# A nanobody against the competence protein ComFB

The target is ComFB, a competence protein from bacteria of the order Eubacteriales; the sequence used may represent a single domain. The binder is a 112-residue nanobody, numbered sequentially and not by an antibody scheme.

Target sequence: MQIHNVMEDFVLDILDDTLKRMPDFCQCEQCRMDVAALILNDVKPHYVVSEKGYAFSKANLLSRQFKTDLTAEVIKAVMVVSENPRHSKEESVITK

Starting nanobody: EVQLVESGGGLVQAGGSLRLSCVASGIAIEDLYLAWYRQPPGNERDWVATIYQGRIRYADSVKGRFTVSRDNAKNTLYLQMNSLEPEDTATYYCWDLIHDIWGQGTLVTVSS

This is the structural model for those sequences.
């Protein structure tokens, strides 16, 4: 039995689709993950423990209005990350 | 029903100006992510400009010549095109990214 937050899947799917339609913003993996983290920390999680629970959640959550609302949240997060991109230094693992 | 309708296209001589309008109905444009794209004859759609919450960005090919503005009271997005060149000939579209809705397009022809 494994608990899973289905919002991770939904957010990443919508984020990837949205970024493809915003060519004036960075498409790198670091920016993608920074945006995903901002979104996931700001949305209510939805946990399931089974494939049946996942399918039920998808059917009930992915309305047209929900997708539209989440897209608006993705755009907001992209704007935040675009103002302070981390990849400009290329050093992402400097430890001290 | 959310709809976008472009207008203001036409024939203009090189060096001339046009202002395109994109009127939205069924939704307020104030918080939308809106963009202008253009499709030159026989080519793919190219990004022209984007407006979101007071952030405006332009493609390098149009910077200094085109200006985007928005009138929330009239629910209208504008594209002021100055110093037009023959390569600006295209069908111009407005686009709402949030709802993934395109207008029908308005043709701009710039003659030499």
């Amino acid at each position: 039995m494994q608990i899973h937050n289905v919002m991770e899947d939904f957010v990443l799917d919508i984020l990837d689709d949205t970024l493809k339609r915003m060519p004036d913003f960075c498409q790198c993996e670091q920016c993608r993950m920074d945006v995903a983290a901002l979104i996931l920390n700001d949305v209510k999680p939805h946990y399931v423990v089974s494939e049946k629970g996942y399918a039920f959640s998808k059917a009930n959550l992915l309305s047209r209005q929900f997708k539209t609302d989440l897209t608006a949240e993705v755009i907001k997060a992209v704007m935040v990350v675009s103002e302070n991109p981390r990849h400009s230094k290329e050093e992402s693992v400097i430890t001290k | 029903e959310v709809q976008l309708v472009e207008s203001g296209g036409g024939l203009v001589q090189a060096g001339g100006s046009l202002r395109l309008s994109c009127v939205a109905s069924g939704i307020a444009i104030e918080d939308l992510y809106l963009a202008w794209y253009r499709q030159p004859p026989g080519n793919e759609r190219d990004w022209v400009a984007t407006i979101y919450q007071g952030r405006i960005r332009y493609a390098d090919s149009v910077k200094g010549r085109f200006t985007v503005s928005r009138d929330n009271a009239k629910n209208t997005l504008y594209l002021q095109m100055n110093s037009l060149e023959p390569e600006d000939t295209a069908t111009y579209y407005c686009w709402d990214l949030i709802h993934d809705i395109w207008g029908q397009g308005t043709l701009v022809t710039v003659s030499s």

The starting design covers a site in two parts. One is a stretch of ComFB where helix gives way to loop, with charged Arg21 and Asp24 beside nonpolar Met22 and Phe25. The other is a helical face bearing Thr68, Ile75 and Met79. All structures and binding outcomes described here come from computer prediction, not measurement. Each mutant is made from and compared with the current lead, the best design up to that point.

## 1. R55W

Arg55, in the binder's CDR2, rests against the target's Phe25 and Met79. Replacing it with tryptophan lowers computed binding, and the substitution is dropped. The mutant has no reliable docking position. An indole ring could in principle suit these nonpolar partners, but in this setting it may fit less easily than the flexible arginine.

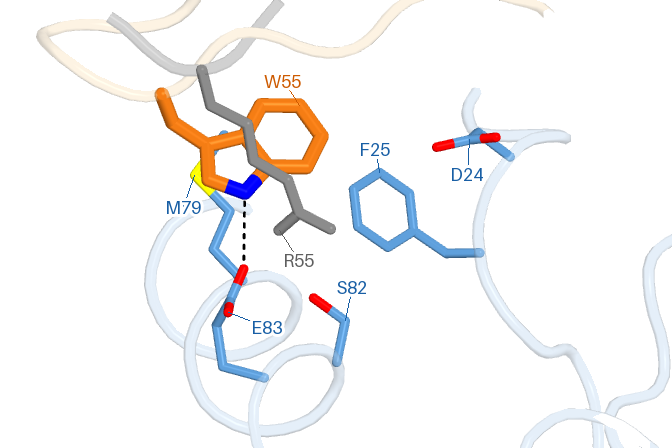
R55W near the target's Asp24, Phe25, Met79, Ser82 and Glu83, with the old side chain in gray, the new one in orange and target residues in blue. The close-ups each come from a single predicted structure, whose polar contacts are dashed; the text counts only contacts that most of the models share.

## 2. T50F

Thr50, also in CDR2, makes no consistent contact with ComFB. Phenylalanine here is predicted to destabilize the complex, so threonine stays. The placement of the nanobody becomes uncertain. With no contact to lose, the cause is unclear, though a large ring may crowd neighboring side chains.

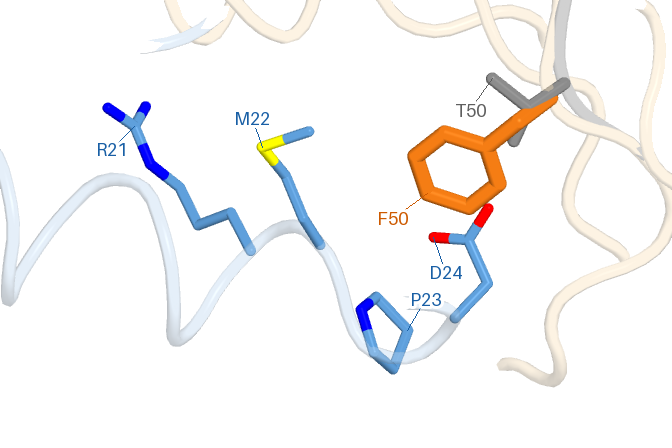
T50F, overlaid on the earlier pose, beside the target's Arg21, Met22, Pro23 and Asp24.

## 3. L97K

The binder's Leu97, in CDR3, lies against Arg21, Met22 and Ile75 of the target. With lysine in its place, predicted affinity falls and the lead is unchanged. No well-defined complex emerges. A positive charge is probably unwelcome between nonpolar side chains and an arginine.

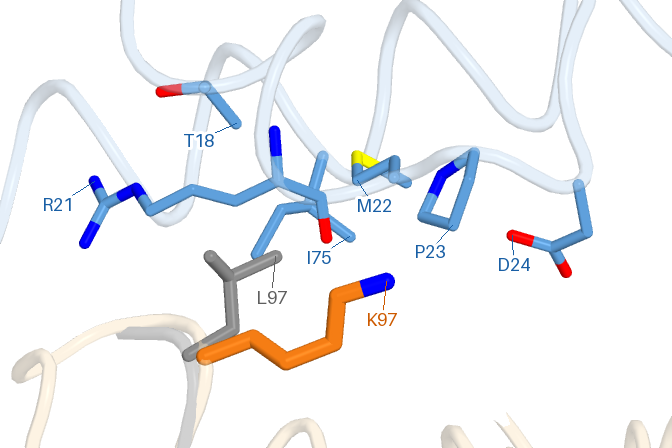
L97K, overlaid on the earlier pose, among target residues including Arg21, Met22 and Ile75.

## 4. Y33L

Tyr33 of CDR1 touches the target's Met22, Ile75 and Met79. Computed binding goes down when it becomes leucine, and the mutant is set aside. Its docking is unresolved. Leucine is nonpolar like these partners, so the loss may reflect shape more than polarity.

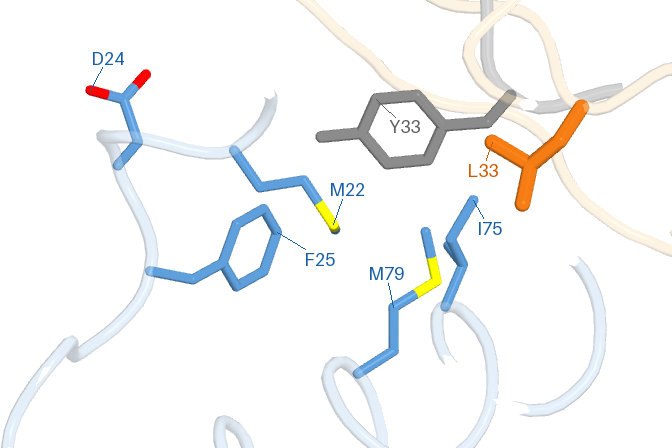
Y33L with the target's Met22, Asp24, Phe25, Ile75 and Met79.

## 5. L97I

This substitution swaps Leu97, the CDR3 contact to the target's Arg21, Met22 and Ile75, for its isomer. The change is predicted to diminish binding and is not kept. Again the nanobody cannot be placed with confidence. Size and hydrophobicity are conserved, which suggests that branching next to the backbone sits poorly in this loop.

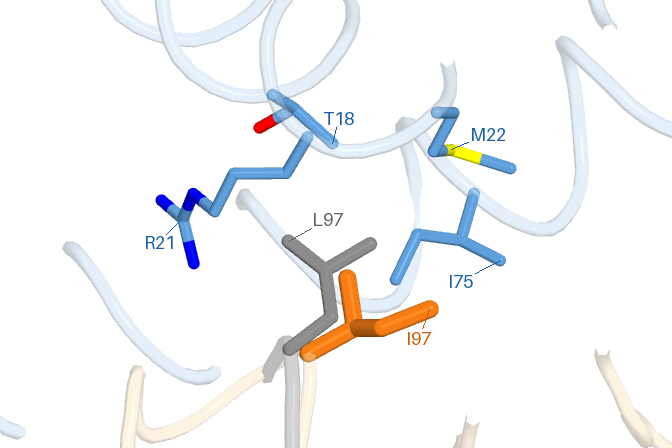
L97I with the target's Thr18, Arg21, Met22 and Ile75.

## 6. Y52V

Tyr52, in CDR2, lies on the target's Ile75 and Met79. With valine there, predicted affinity rises, and this mutant becomes the current lead.

Val52 keeps both partners and adds the target's Lys76 as the whole nanobody shifts. The binder's Tyr33 trades Met22 and Met79 for Ala72 and Lys76, its Thr50 reaches Met79, and its Arg57 stops packing against Asp24. The gain may owe more to this new seating on the helix than to valine itself.

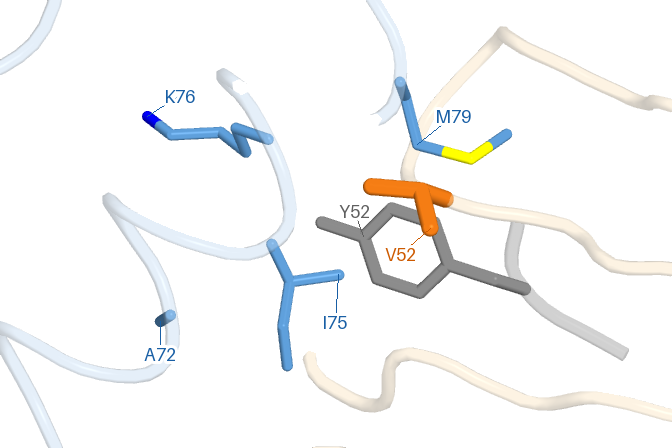
Y52V with the target's Ala72, Ile75, Lys76 and Met79.

## 7. W95Q

The binder's Trp95, in CDR3, leans on the target's Arg21. Glutamine at this position is predicted to stabilize the complex and is carried forward. Gln95 has no persistent partner on ComFB, so the contacts do not explain the gain. The ring against Arg21 appears dispensable.

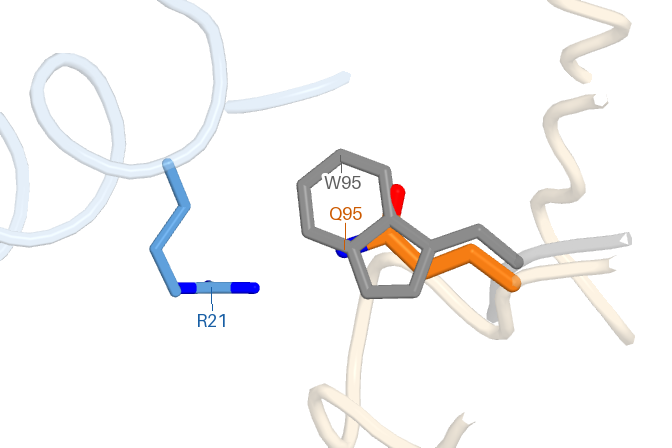
W95Q beside the target's Arg21.

## 8. R57T/I98D

In the current lead, Arg57 of CDR2 touches the target's Met79 and hydrogen-bonds to its Ser82, while Ile98 of CDR3 contacts its Ala72. When they become threonine and aspartate, computed binding goes down sharply, and both substitutions are discarded.

No dependable binding mode remains. Threonine may be too short to replace arginine, and aspartate brings charge to a nonpolar contact, but this mutant cannot separate the two effects.

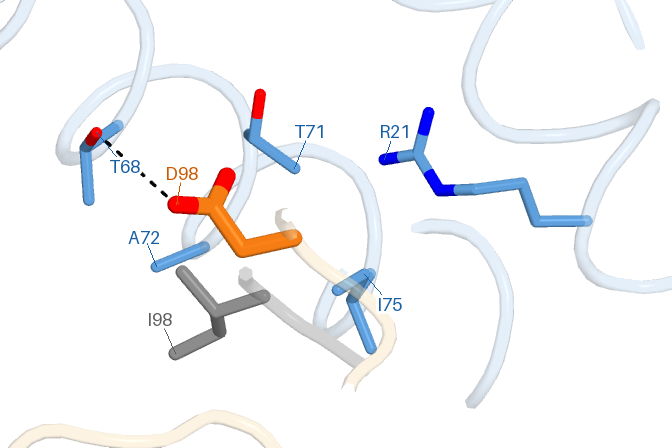
I98D with the target's Arg21, Thr68, Thr71, Ala72 and Ile75.

## 9. Y33V/R55W/L97A

Here all three CDRs change. Tyr33 contacts the target's Ala72, Ile75 and Lys76. Arg55 lies against its Met79 and forms a salt bridge with its Glu83. Leu97 touches its Ile75 and makes a backbone hydrogen bond to its Arg21. Together the substitutions are predicted to boost binding, and all three enter the lead.

Val33 retains Ala72 and Ile75, Trp55 spreads across Lys76, Met79 and Val80, and Ala97 keeps only the backbone bond. The binder's framework gains backbone hydrogen bonds from Arg45 to the target's Lys96 and from Trp47 to its Asp24, although the binder's Asp46 now approaches the like charge of Asp24. In CDR2, Val52 loses contact with Met79 and Gln53 with Lys76.

No single substitution can take the credit. R55W lowered predicted affinity in the starting design, so its value probably depends on the shifted pose or on the accompanying changes.

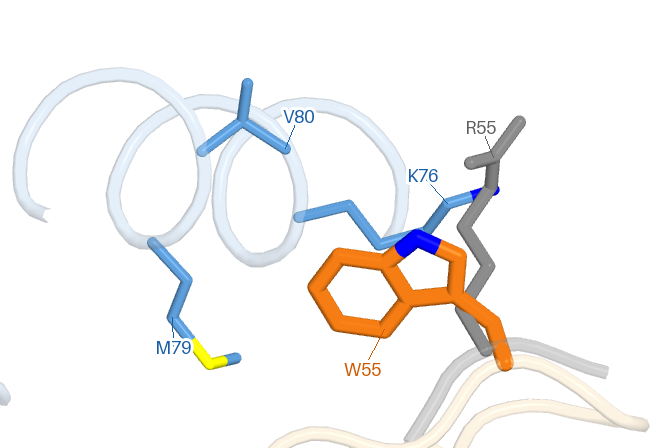
R55W, with the old binder overlaid on the new pose, beside the target's Lys76, Met79 and Val80.

## 10. V33K

The binder's Val33 sits on Ala72 and Ile75 of the target helix. Lysine here makes predicted affinity fall steeply, so valine is retained. The mutant finds no convincing position on ComFB. Burying a long, charged side chain against this nonpolar patch is likely to be costly.

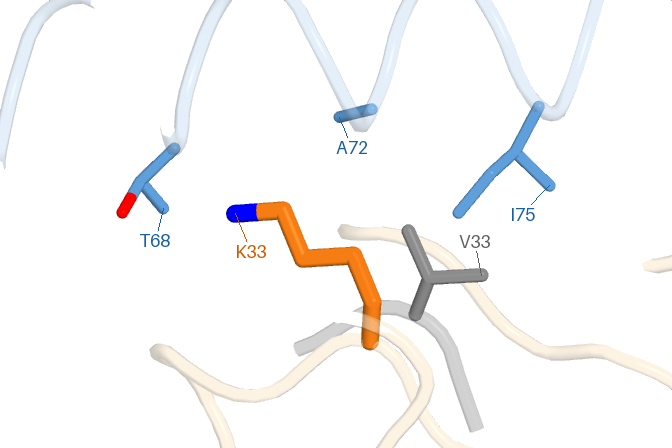
V33K with the target's Thr68, Ala72 and Ile75.

## 11. A28P/V52Y

Ala28, in CDR1, has no regular contact with the target, and Val52 of CDR2 now touches only its Lys76. With proline at the first position and tyrosine restored at the second, computed binding goes up. The double mutant takes over as the current lead.

Tyr52 packs against the target's Ala72 and Lys76 and hydrogen-bonds to its Glu73, a different set of partners from those it had at the start. The repositioned nanobody seems to give the ring and its hydroxyl a better setting. Pro28 stays clear of ComFB but might stiffen CDR1, and the two contributions cannot be separated.

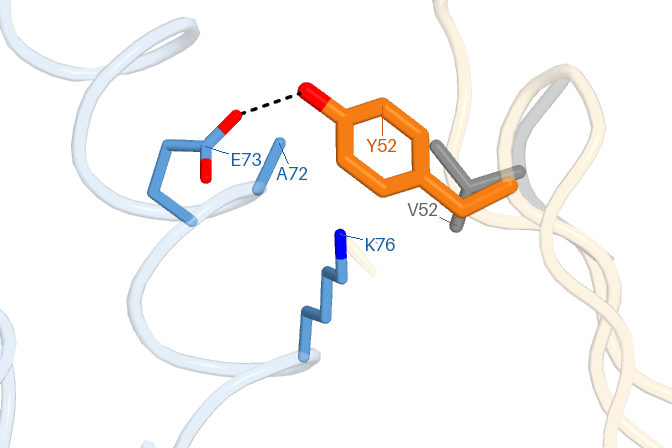
V52Y with the target's Ala72, Glu73 and Lys76.

## 12. V33E

Val33, still against the target's Ala72 and Ile75, is changed to glutamate. This is predicted to destabilize the complex severely, and the lead stands. The docking becomes indeterminate. Since lysine also carried a large penalty, the patch appears to reject charge of either sign.

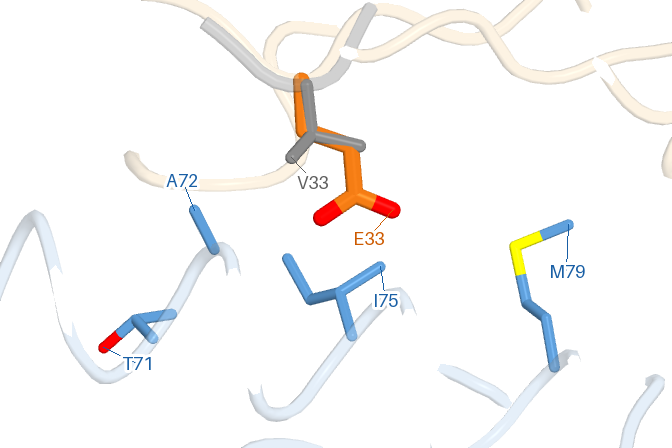
V33E, overlaid on the earlier pose, with the target's Thr71, Ala72, Ile75 and Met79.

## 13. W55R

The binder's Trp55 covers Lys76, Met79 and Val80 of the target. Returning it to arginine causes a large fall in predicted affinity, and tryptophan is kept.

Arg55 only grazes Val80. This single reversal shows that tryptophan matters to computed binding in the current lead, whatever its effect in the starting design. Its broad ring probably shields nonpolar surface that arginine leaves open, and arginine may also be repelled by Lys76.

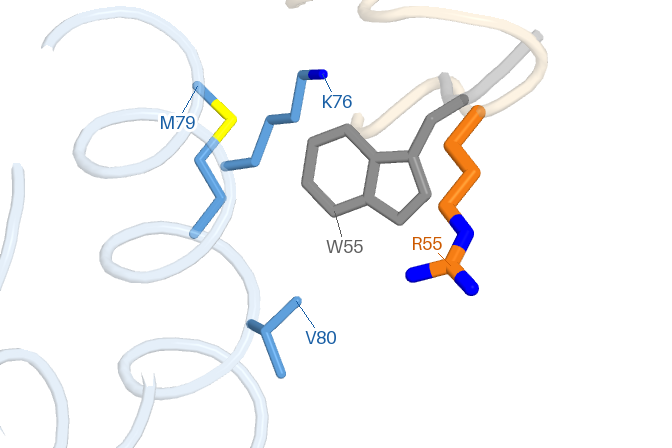
W55R with the target's Lys76, Met79 and Val80.

## 14. A97P/I98V

Both substitutions lie in CDR3, where Ala97 hydrogen-bonds through its backbone to the target's Arg21 and Ile98 rests on its Thr68, Thr71 and Ala72. Computed binding goes down, and neither is adopted.

Pro97 preserves the hydrogen bond and adds contact with the target's Ile75, and Val98 keeps the same partners. Elsewhere, however, the binder's Val33 loses Ile75 and its Arg57 loses Met79. A stiffer loop or a smaller side chain may unsettle the wider interface, but neither substitution is tested alone.

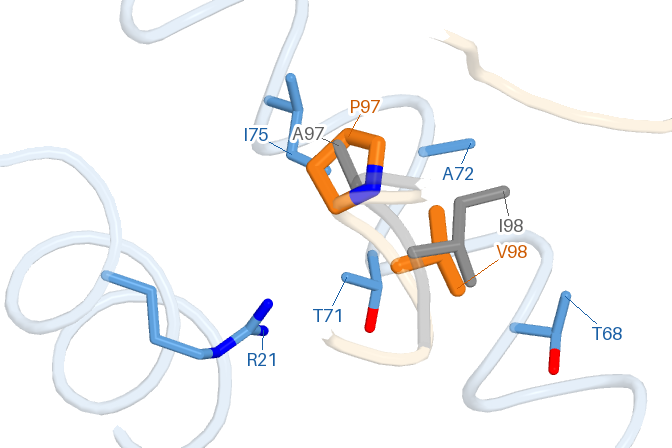
A97P/I98V with the target's Arg21, Thr68, Thr71, Ala72 and Ile75.

## 15. R57Y

Arg57 of CDR2 lies along the target's Met79 and forms a salt bridge with its Glu83. Tyrosine is predicted to diminish binding greatly, so arginine remains. The mutant lacks a credible docked structure. Tyrosine offers nonpolar surface but no charge to pair with Glu83, which suggests that this position needs both reach and a positive tip.

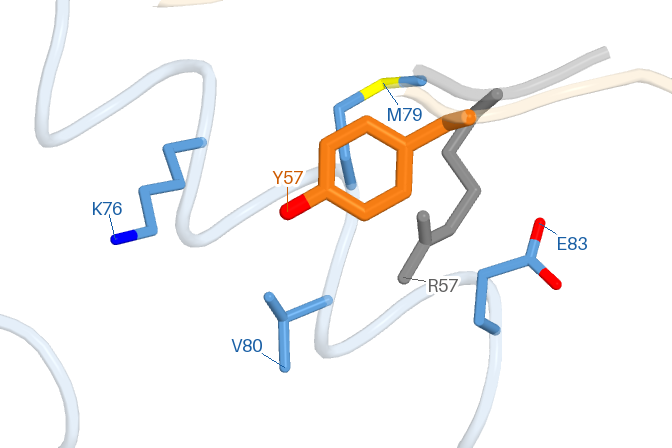
R57Y with the target's Lys76, Met79, Val80 and Glu83.

## 16. I98D

The binder's Ile98 contacts Thr68, Thr71 and Ala72 on the target helix. With aspartate as the only change, predicted affinity falls sharply and the substitution is rejected. No trustworthy pose is obtained. A carboxylate probably loses hydration against these small, uncharged residues and gains little in return. The same effect may have contributed to the result for R57T/I98D.

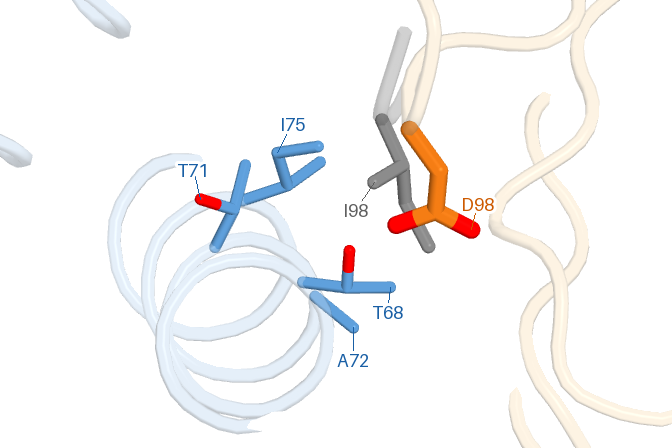
I98D, overlaid on the earlier pose, with the target's Thr68, Thr71, Ala72 and Ile75.

## What the predictions favor on ComFB

The best design overall is mutant 11, which carries A28P/Y33V/R55W/W95Q/L97A relative to the start, with Tyr52 restored. Its computed binding is far above that of the starting nanobody, and its interface is predicted with confidence.

Final nanobody: EVQLVESGGGLVQAGGSLRLSCVASGIPIEDLVLAWYRQPPGNERDWVATIYQGWIRYADSVKGRFTVSRDNAKNTLYLQMNSLEPEDTATYYCQDAIHDIWGQGTLVTVSS

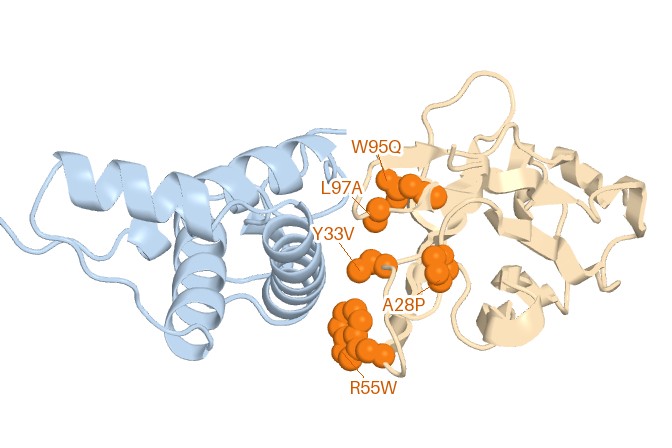
The whole final complex, with ComFB in pale blue, the nanobody in pale orange and side chains that differ from the start as orange spheres.

The predictions favor nonpolar coverage of the target helix from Thr68 to Val80. On the binder, this means isoleucine at 98 against Thr68, Thr71 and Ala72, a compact valine at 33 against Ala72 and Ile75, and tryptophan at 55 across Lys76, Met79 and Val80. Polar links border this core: the binder's Tyr52 hydrogen-bonds to Glu73, and its long, positive Arg57 pairs with Glu83.

Outside that helix, backbone hydrogen bonds join the binder's Ala97, Trp47 and Arg45 to the target's Arg21, Asp24 and Lys96, respectively. The binder's Asp46 also forms a salt bridge with Lys96. Alanine suffices at 97, and glutamine is preferred to tryptophan at 95.

The predictions disfavor either charge at binder position 33, aspartate at 98, and loss of Arg57 or Trp55. In the starting design they also disfavor phenylalanine at 50, leucine at 33, and lysine or isoleucine at 97. Such preferences can depend on context, as positions 52 and 55 suggest, so a side chain is worth reconsidering once the pose or its neighbors have changed.